Biochemist: This site on RecX, a regulatory protein from Gammaproteobacteria, mixes greasy methionine and leucine side chains with arginines and acids. How does a binder cover the nonpolar surface without stranding a charge? We have the target and a 79-residue minibinder.

Target: MGYMDGKSTLVEVRVAAMDLLARREHSRRELHNKLERRFSEDQVAQALQTLAAEGLQSDSRFAEAFVRQRSQRGYGPLRIRQELRQRGISDALVAETLESCDVDWYEALEGVVERKYGGHPATDLKEKARRQRFLLYRGFAGEQIREVLD

Starting binder: MEVPKSSNPDVEPAFFEKTVPPSASKEEIKEVKEAFKKEAEEYAKKNGLKIVVSRAHAYSENEDDDIDVRMLVLFEKEE

Predicted complex (target, then binder):
């Protein structure tokens, strides 16, 4: 049990988790991964269970905030879906969150293209291909990208 | 102030959030945090609650981004 055996270790885990949650929403997996570096797995799991029961931690609120923040930063739904799964959000919650959000993904894509390229059409096929690769990396669907870049 | 669902009947969580521009000064951010604290204290008094934990933070991912000022609070029944 190393130096984590102190009488207040569970309190210390809770304080650390609350500091992270004050900064922004976190998924339970995110908190677990950050906190297990400093604390035992059992104490982390216990503290996070309590915080979730208290409503201070919520995967649902995290997912909603994440979609909002990432879409505003010009990321598309395919990438956001992958990033949510990596953070431990269930497939059902990912689908529910993306379905219930009010983001118009076509409008978001148009916004990214305008901000990145200033409304200037690609000068040759090489540049058009580079733009397509960038937008695919951002997580937009290839079909939509072709419609916007044409 | 947002009061999310809690499955623990002994406690009530609350969240405060406000976005300020990246040019906001330390004093402006401090004023936002103090306003959250005042609102939380007024809510607690009105509802017979006490604040058992509060944490406030100001965060932005990049220096050109708006700053999210947040506070989380946990209330407990006083009586």

Structural biologist: The structures are all models, and every verdict on binding comes from prediction rather than measurement. Each candidate is compared with the parent sequence, meaning the best design so far.

Biochemist: What does the binder mutation N8S do?

Structural biologist: It is computed to be neutral. This loop residue hydrogen-bonds to target A53 backbone to backbone, which serine does just as asparagine does. The parent sequence keeps N8.

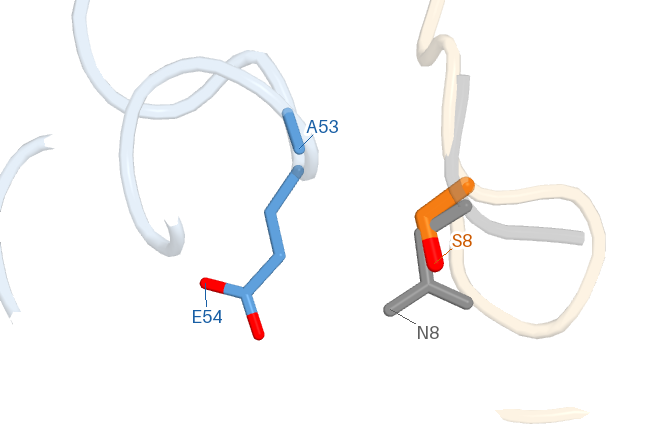
N8S near target A53 and E54, with the old side chain gray, the new one orange and target residues blue, as in all the close-ups. Each close-up shows one of several predicted models, with close polar atoms joined by dashes; only those that persist from model to model count as bonds in the text.

Biochemist: And R55Y?

Structural biologist: That is computed to be unfavorable, so R55 stays. On the binder's second strand, the arginine lies against target M18 and forms a salt bridge with target D19. The mutant cannot be placed reliably, plausibly because tyrosine has no charge to offer the aspartate.

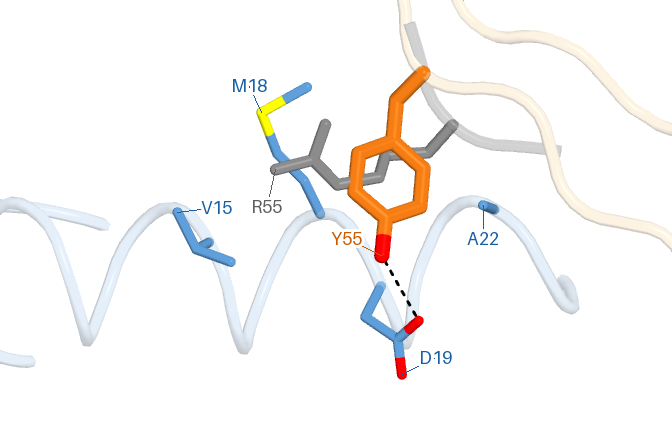
R55Y with target V15, M18, D19 and A22.

Biochemist: How does R70L fare?

Structural biologist: It is computed to be strongly unfavorable and is dropped. Binder R70, on the third strand, hydrogen-bonds to the backbone of target L21 and A22, rests against A22 and R24, and pairs with target E25. Leucine can make none of the polar interactions, which probably explains why no dependable binding arrangement emerges.

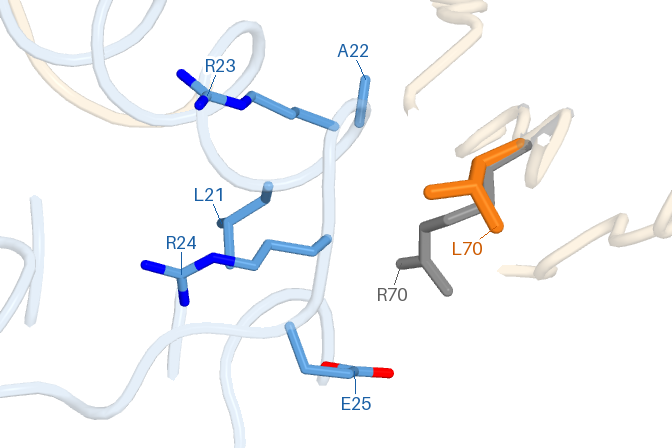
R70L laid onto the earlier design's pose, with target residues L21 through E25.

Biochemist: What about E61H?

Structural biologist: The computed effect is neutral. The binder's loop glutamate hydrogen-bonds to target Q69 and forms a salt bridge with target R73. Histidine instead leans on R73 and hydrogen-bonds to it, apparently an even trade. E61 remains.

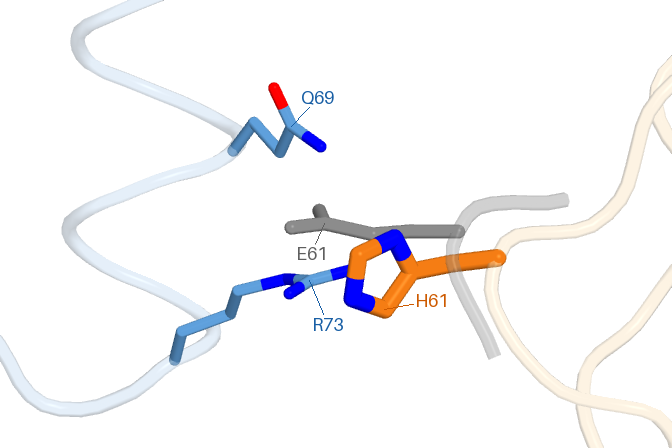
E61H with target Q69 and R73.

Biochemist: Suppose P13A, Y59E, D65F and L72H come together.

Structural biologist: The set is computed to be highly unfavorable and is discarded. In the parent sequence, first-strand P13 covers target G55 and L56, and third-strand L72 sits among target M18, L21, A22 and L56. Binder Y59 only grazes target R23, and D65 has no lasting partner. A polar histidine in the greasy patch is a suspect, but the candidate's placement is uncertain and no mutation is isolated.

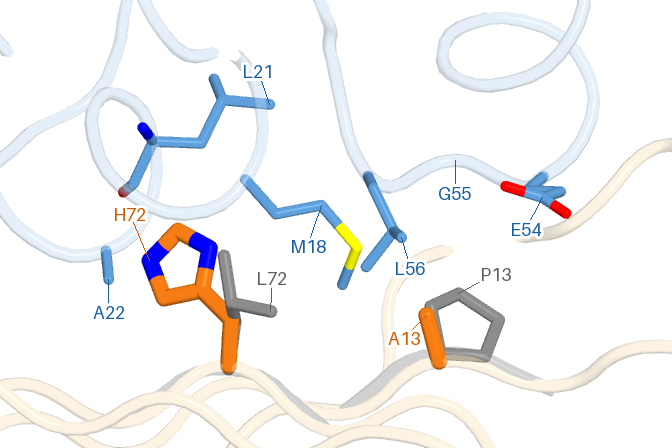
L72H and P13A laid onto the earlier design's pose, with target M18, L21, A22, E54, G55 and L56.

Biochemist: And S6V with H57E, Y59E and L74Y?

Structural biologist: This combination is computed to be unfavorable, leaving the parent sequence unchanged. Binder S6, in a loop, hydrogen-bonds to the backbone of target A53 and E54. Second-strand H57 meets target A22 and R23, and third-strand L74 meets target E54 and L56. Valine removes a hydroxyl and tyrosine adds bulk, but with no trustworthy model of the complex, the cause stays open.

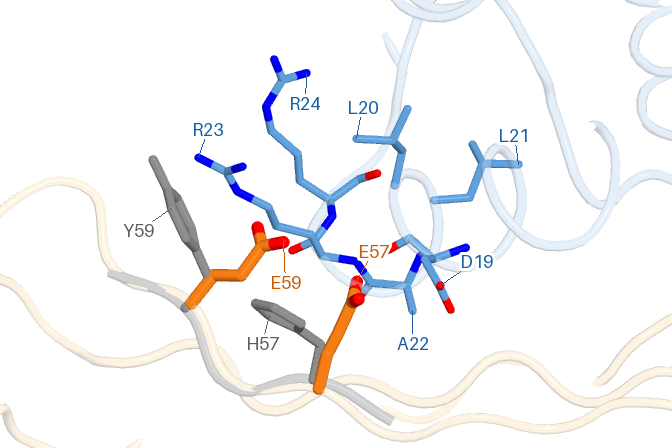
H57E and Y59E laid onto the earlier design's pose, with target residues D19 through R24.

Biochemist: What does L74F do alone?

Structural biologist: It is computed to be very unfavorable, and L74 is retained. Leucine fits against target E54 and L56, whereas phenylalanine yields no convincing docking. Both are hydrophobic, so I infer that shape matters and the rigid ring needs more room.

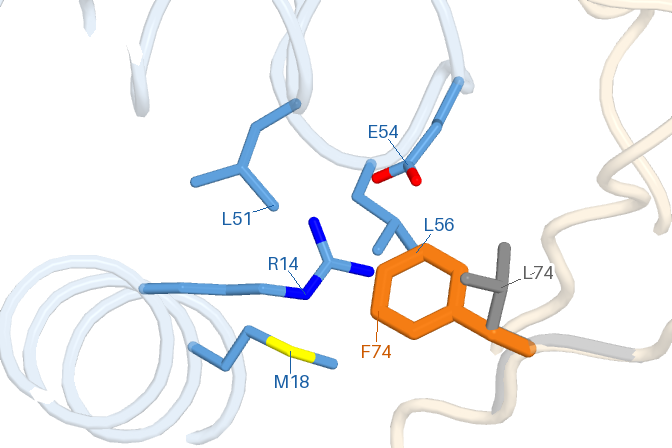
L74F laid onto the earlier design's pose, with target R14, M18, L51, E54 and L56.

Biochemist: Does K5E change anything?

Structural biologist: It is computed to be neutral and is not adopted. The binder's loop lysine only brushes target E54 and G55, and glutamate brushes G55. The position seems too peripheral for its charge to count.

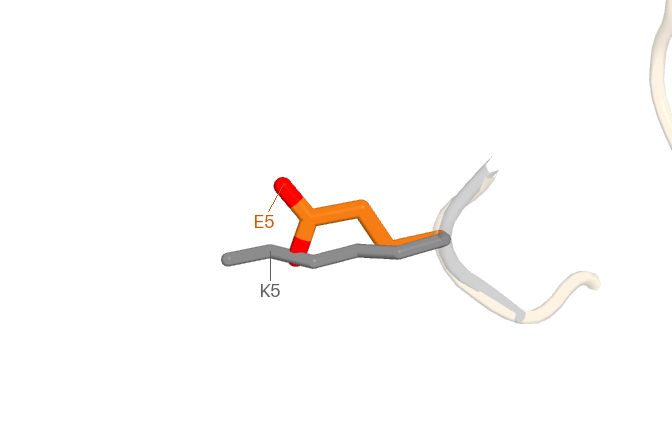
K5E, with no target residue close enough to be drawn.

Biochemist: How about F15Y, A56S, R70Y and L72W together?

Structural biologist: They are computed to be severely unfavorable and are set aside. Binder F15, on the first strand, contacts target L56 and R61, while binder A56 hardly reaches target A22. The candidate has no well-defined placement. Losing binder R70's polar contacts would echo R70L, and tryptophan may crowd the patch under L72, but those effects cannot be separated.

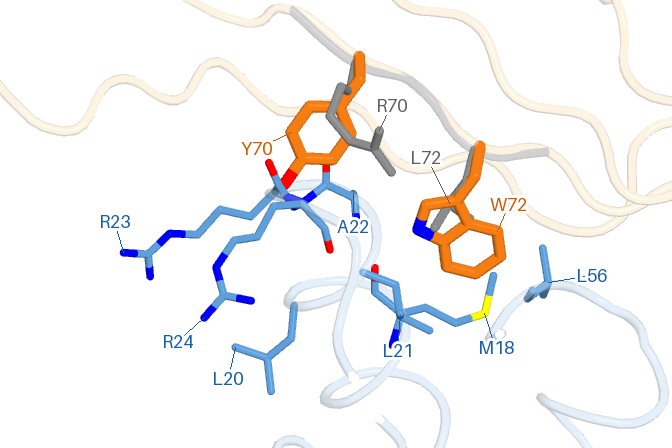
L72W and R70Y laid onto the earlier design's pose, with target M18, L20 through R24, and L56.

Biochemist: What happens with V53E?

Structural biologist: This mutation is computed to be favorable, and it enters the parent sequence. Valine, on the binder's second strand, touches only target M18. Glutamate keeps that contact and reaches target R14, lying alongside it and forming a salt bridge. It likely suits the spot by offering methylenes to the methionine and a charged tip to the arginine.

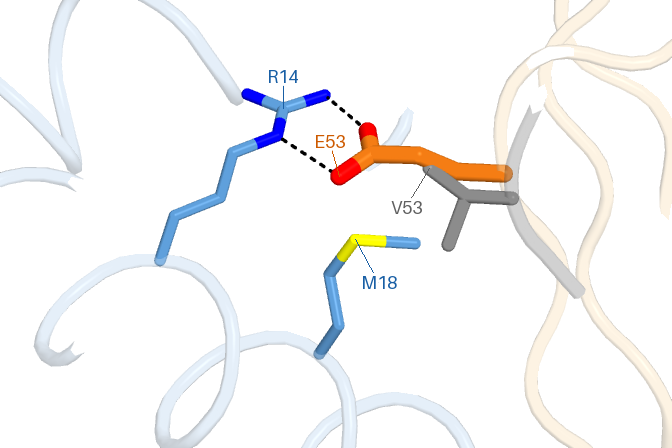
V53E with target R14 and M18.

Biochemist: And N62R?

Structural biologist: The result is computed to be neutral, so N62 stays. That binder loop residue has no consistent target contact. Arginine brings a positive charge near target R73 without an evident penalty, perhaps because a loop side chain can remain solvated.

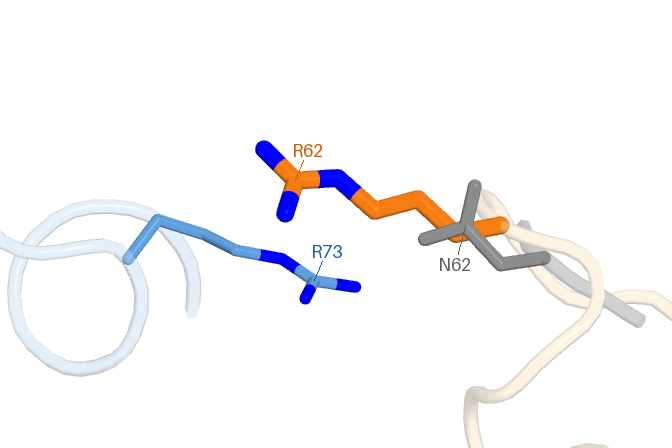
N62R with target R73.

Biochemist: What comes of S7K?

Structural biologist: It is computed to be neutral and is not taken up here. The binder loop keeps its backbone-to-backbone hydrogen bond with target A53. Serine's additional bond to that backbone gives way to lysine resting on the alanine, seemingly a fair exchange.

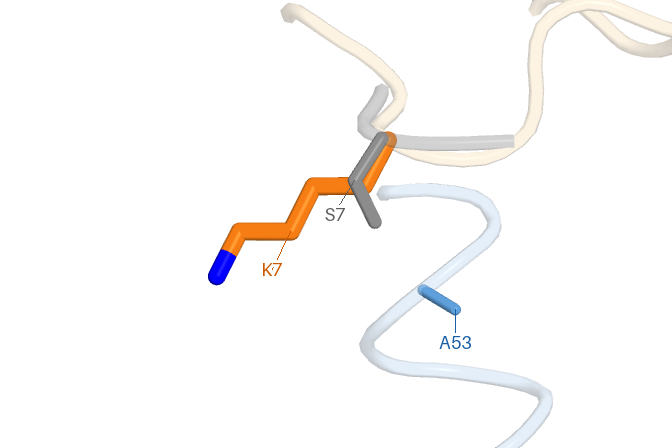
S7K with target A53.

Biochemist: And H57G?

Structural biologist: Glycine is computed to be favorable and joins the parent sequence. Histidine lies against target A22 and R23, whereas glycine only skims A22. Elsewhere, binder Y59 gains contact with target R24, binder D65 pairs with target R73, and the salt bridge from binder R70 to target E25 is regained. Removing the ring may let the neighboring residues settle closer.

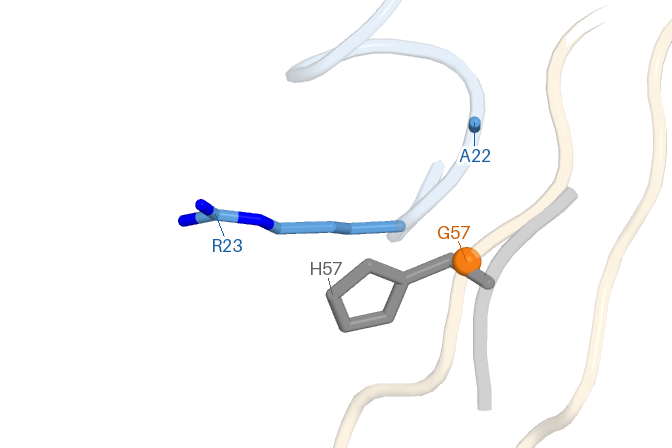
H57G with target A22 and R23.

Biochemist: What about F15Y by itself?

Structural biologist: Alone, it is computed to be neutral, and F15 is kept. Tyrosine holds on to target R61 but loses target L56, while binder R70 gains some contact with target E25. Either ring seems acceptable, so this mutation is unlikely to be the main culprit in the earlier combination.

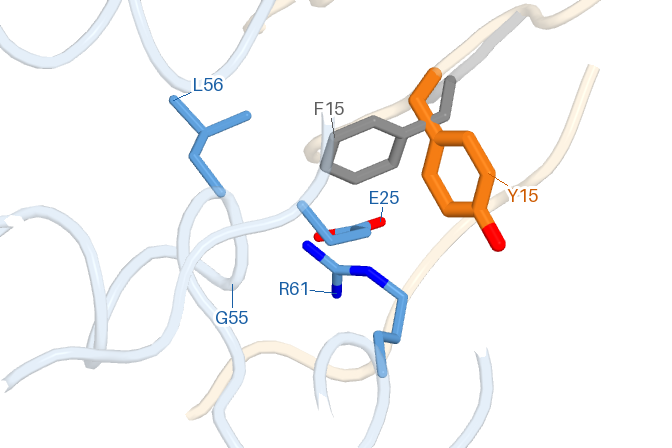
F15Y with target E25, G55, L56 and R61.

Biochemist: How does E53Y compare?

Structural biologist: It is computed to be sharply unfavorable, so binder E53 stays. Tyrosine still touches target M18 and hydrogen-bonds to target D19, but abandons R14. Binder S6, V11 and P13 also lose contacts with target A53, E54 and G55, respectively. Since valine manages without the salt bridge, I suspect the ring's bulk shifts the binder as well.

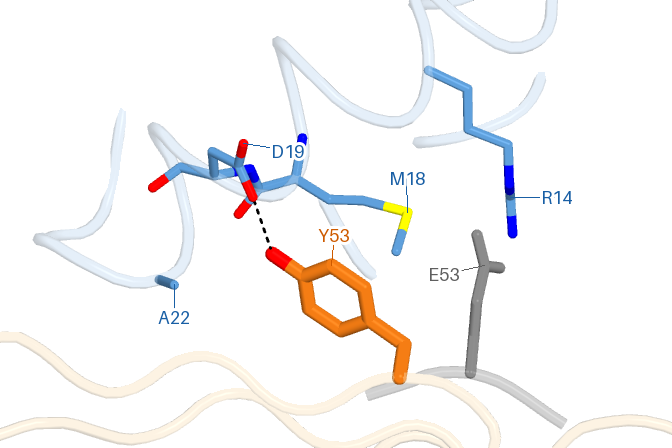
E53Y with target R14, M18, D19 and A22.

Biochemist: What about combining S7K, V11K, A58N and L72I?

Structural biologist: The group is computed to be favorable and becomes part of the parent sequence. On the binder's first strand, K11 preserves valine's contact with target E54 and adds a salt bridge. I72 still covers target M18, L21 and A22, though not L56. K7 rests on target A53, and N58, like alanine, scarcely meets target R23. Binder R55 loses some packing with target D19 and A22. The new charge pair is a plausible contributor, but only S7K has a separate comparison, a neutral one, so the credit belongs to the group.

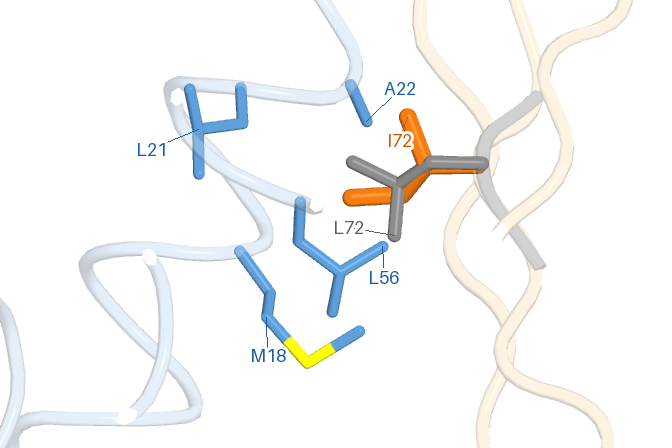
L72I with target M18, L21, A22 and L56.

Biochemist: And N8Y?

Structural biologist: That is computed to be neutral, and N8 remains. Tyrosine gives up the backbone hydrogen bond with target A53 and lies against A53 and E54, while binder S6 gains contact with E54. The added packing may offset the lost bond.

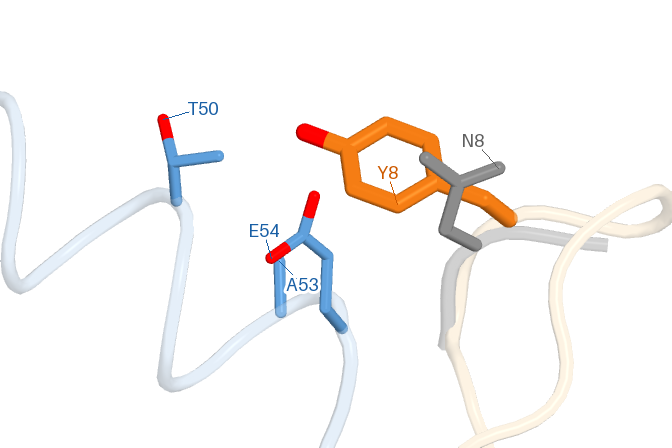
N8Y with target T50, A53 and E54.

Biochemist: Which design comes out best overall?

Structural biologist: The one carrying S7K, V11K, V53E, H57G, A58N and L72I. It is predicted to bind far better than the start, with a confidently modelled interface.

Final binder: MEVPKSKNPDKEPAFFEKTVPPSASKEEIKEVKEAFKKEAEEYAKKNGLKIVESRAGNYSENEDDDIDVRMIVLFEKEE

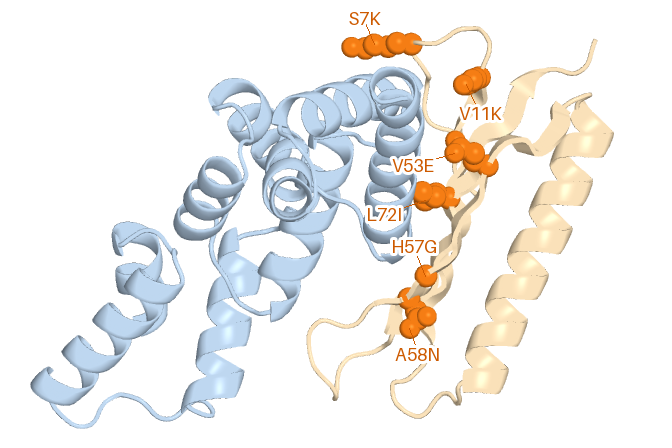
The whole final complex, with the target pale blue, the binder pale orange and side chains that differ from the start as orange spheres.

Biochemist: So what does this target want from a binder?

Structural biologist: The predictions favor a modestly sized hydrophobic center ringed by matched charges. Aliphatic side chains at binder 72 and 74 cover target M18, L21, A22 and L56, with binder P13 and an aromatic at 15 alongside. Around them, binder E53 pairs with target R14, binder R55 with target D19, and binder R70 with target E25 and the nearby backbone. Binder K11 pairs with target E54, though its separate value is unknown.

At the edges, the binder's loop at 6 to 8 hydrogen-bonds to the target backbone around A53, and binder E61 and D65 face target R73. Glycine is preferred to histidine at binder 57, while positions 5, 7, 8, 61 and 62 tolerate the substitutions seen here. The predictions argue against replacing the binder's arginines at 55 and 70 with uncharged residues, and against aromatic rings at 53 or 74.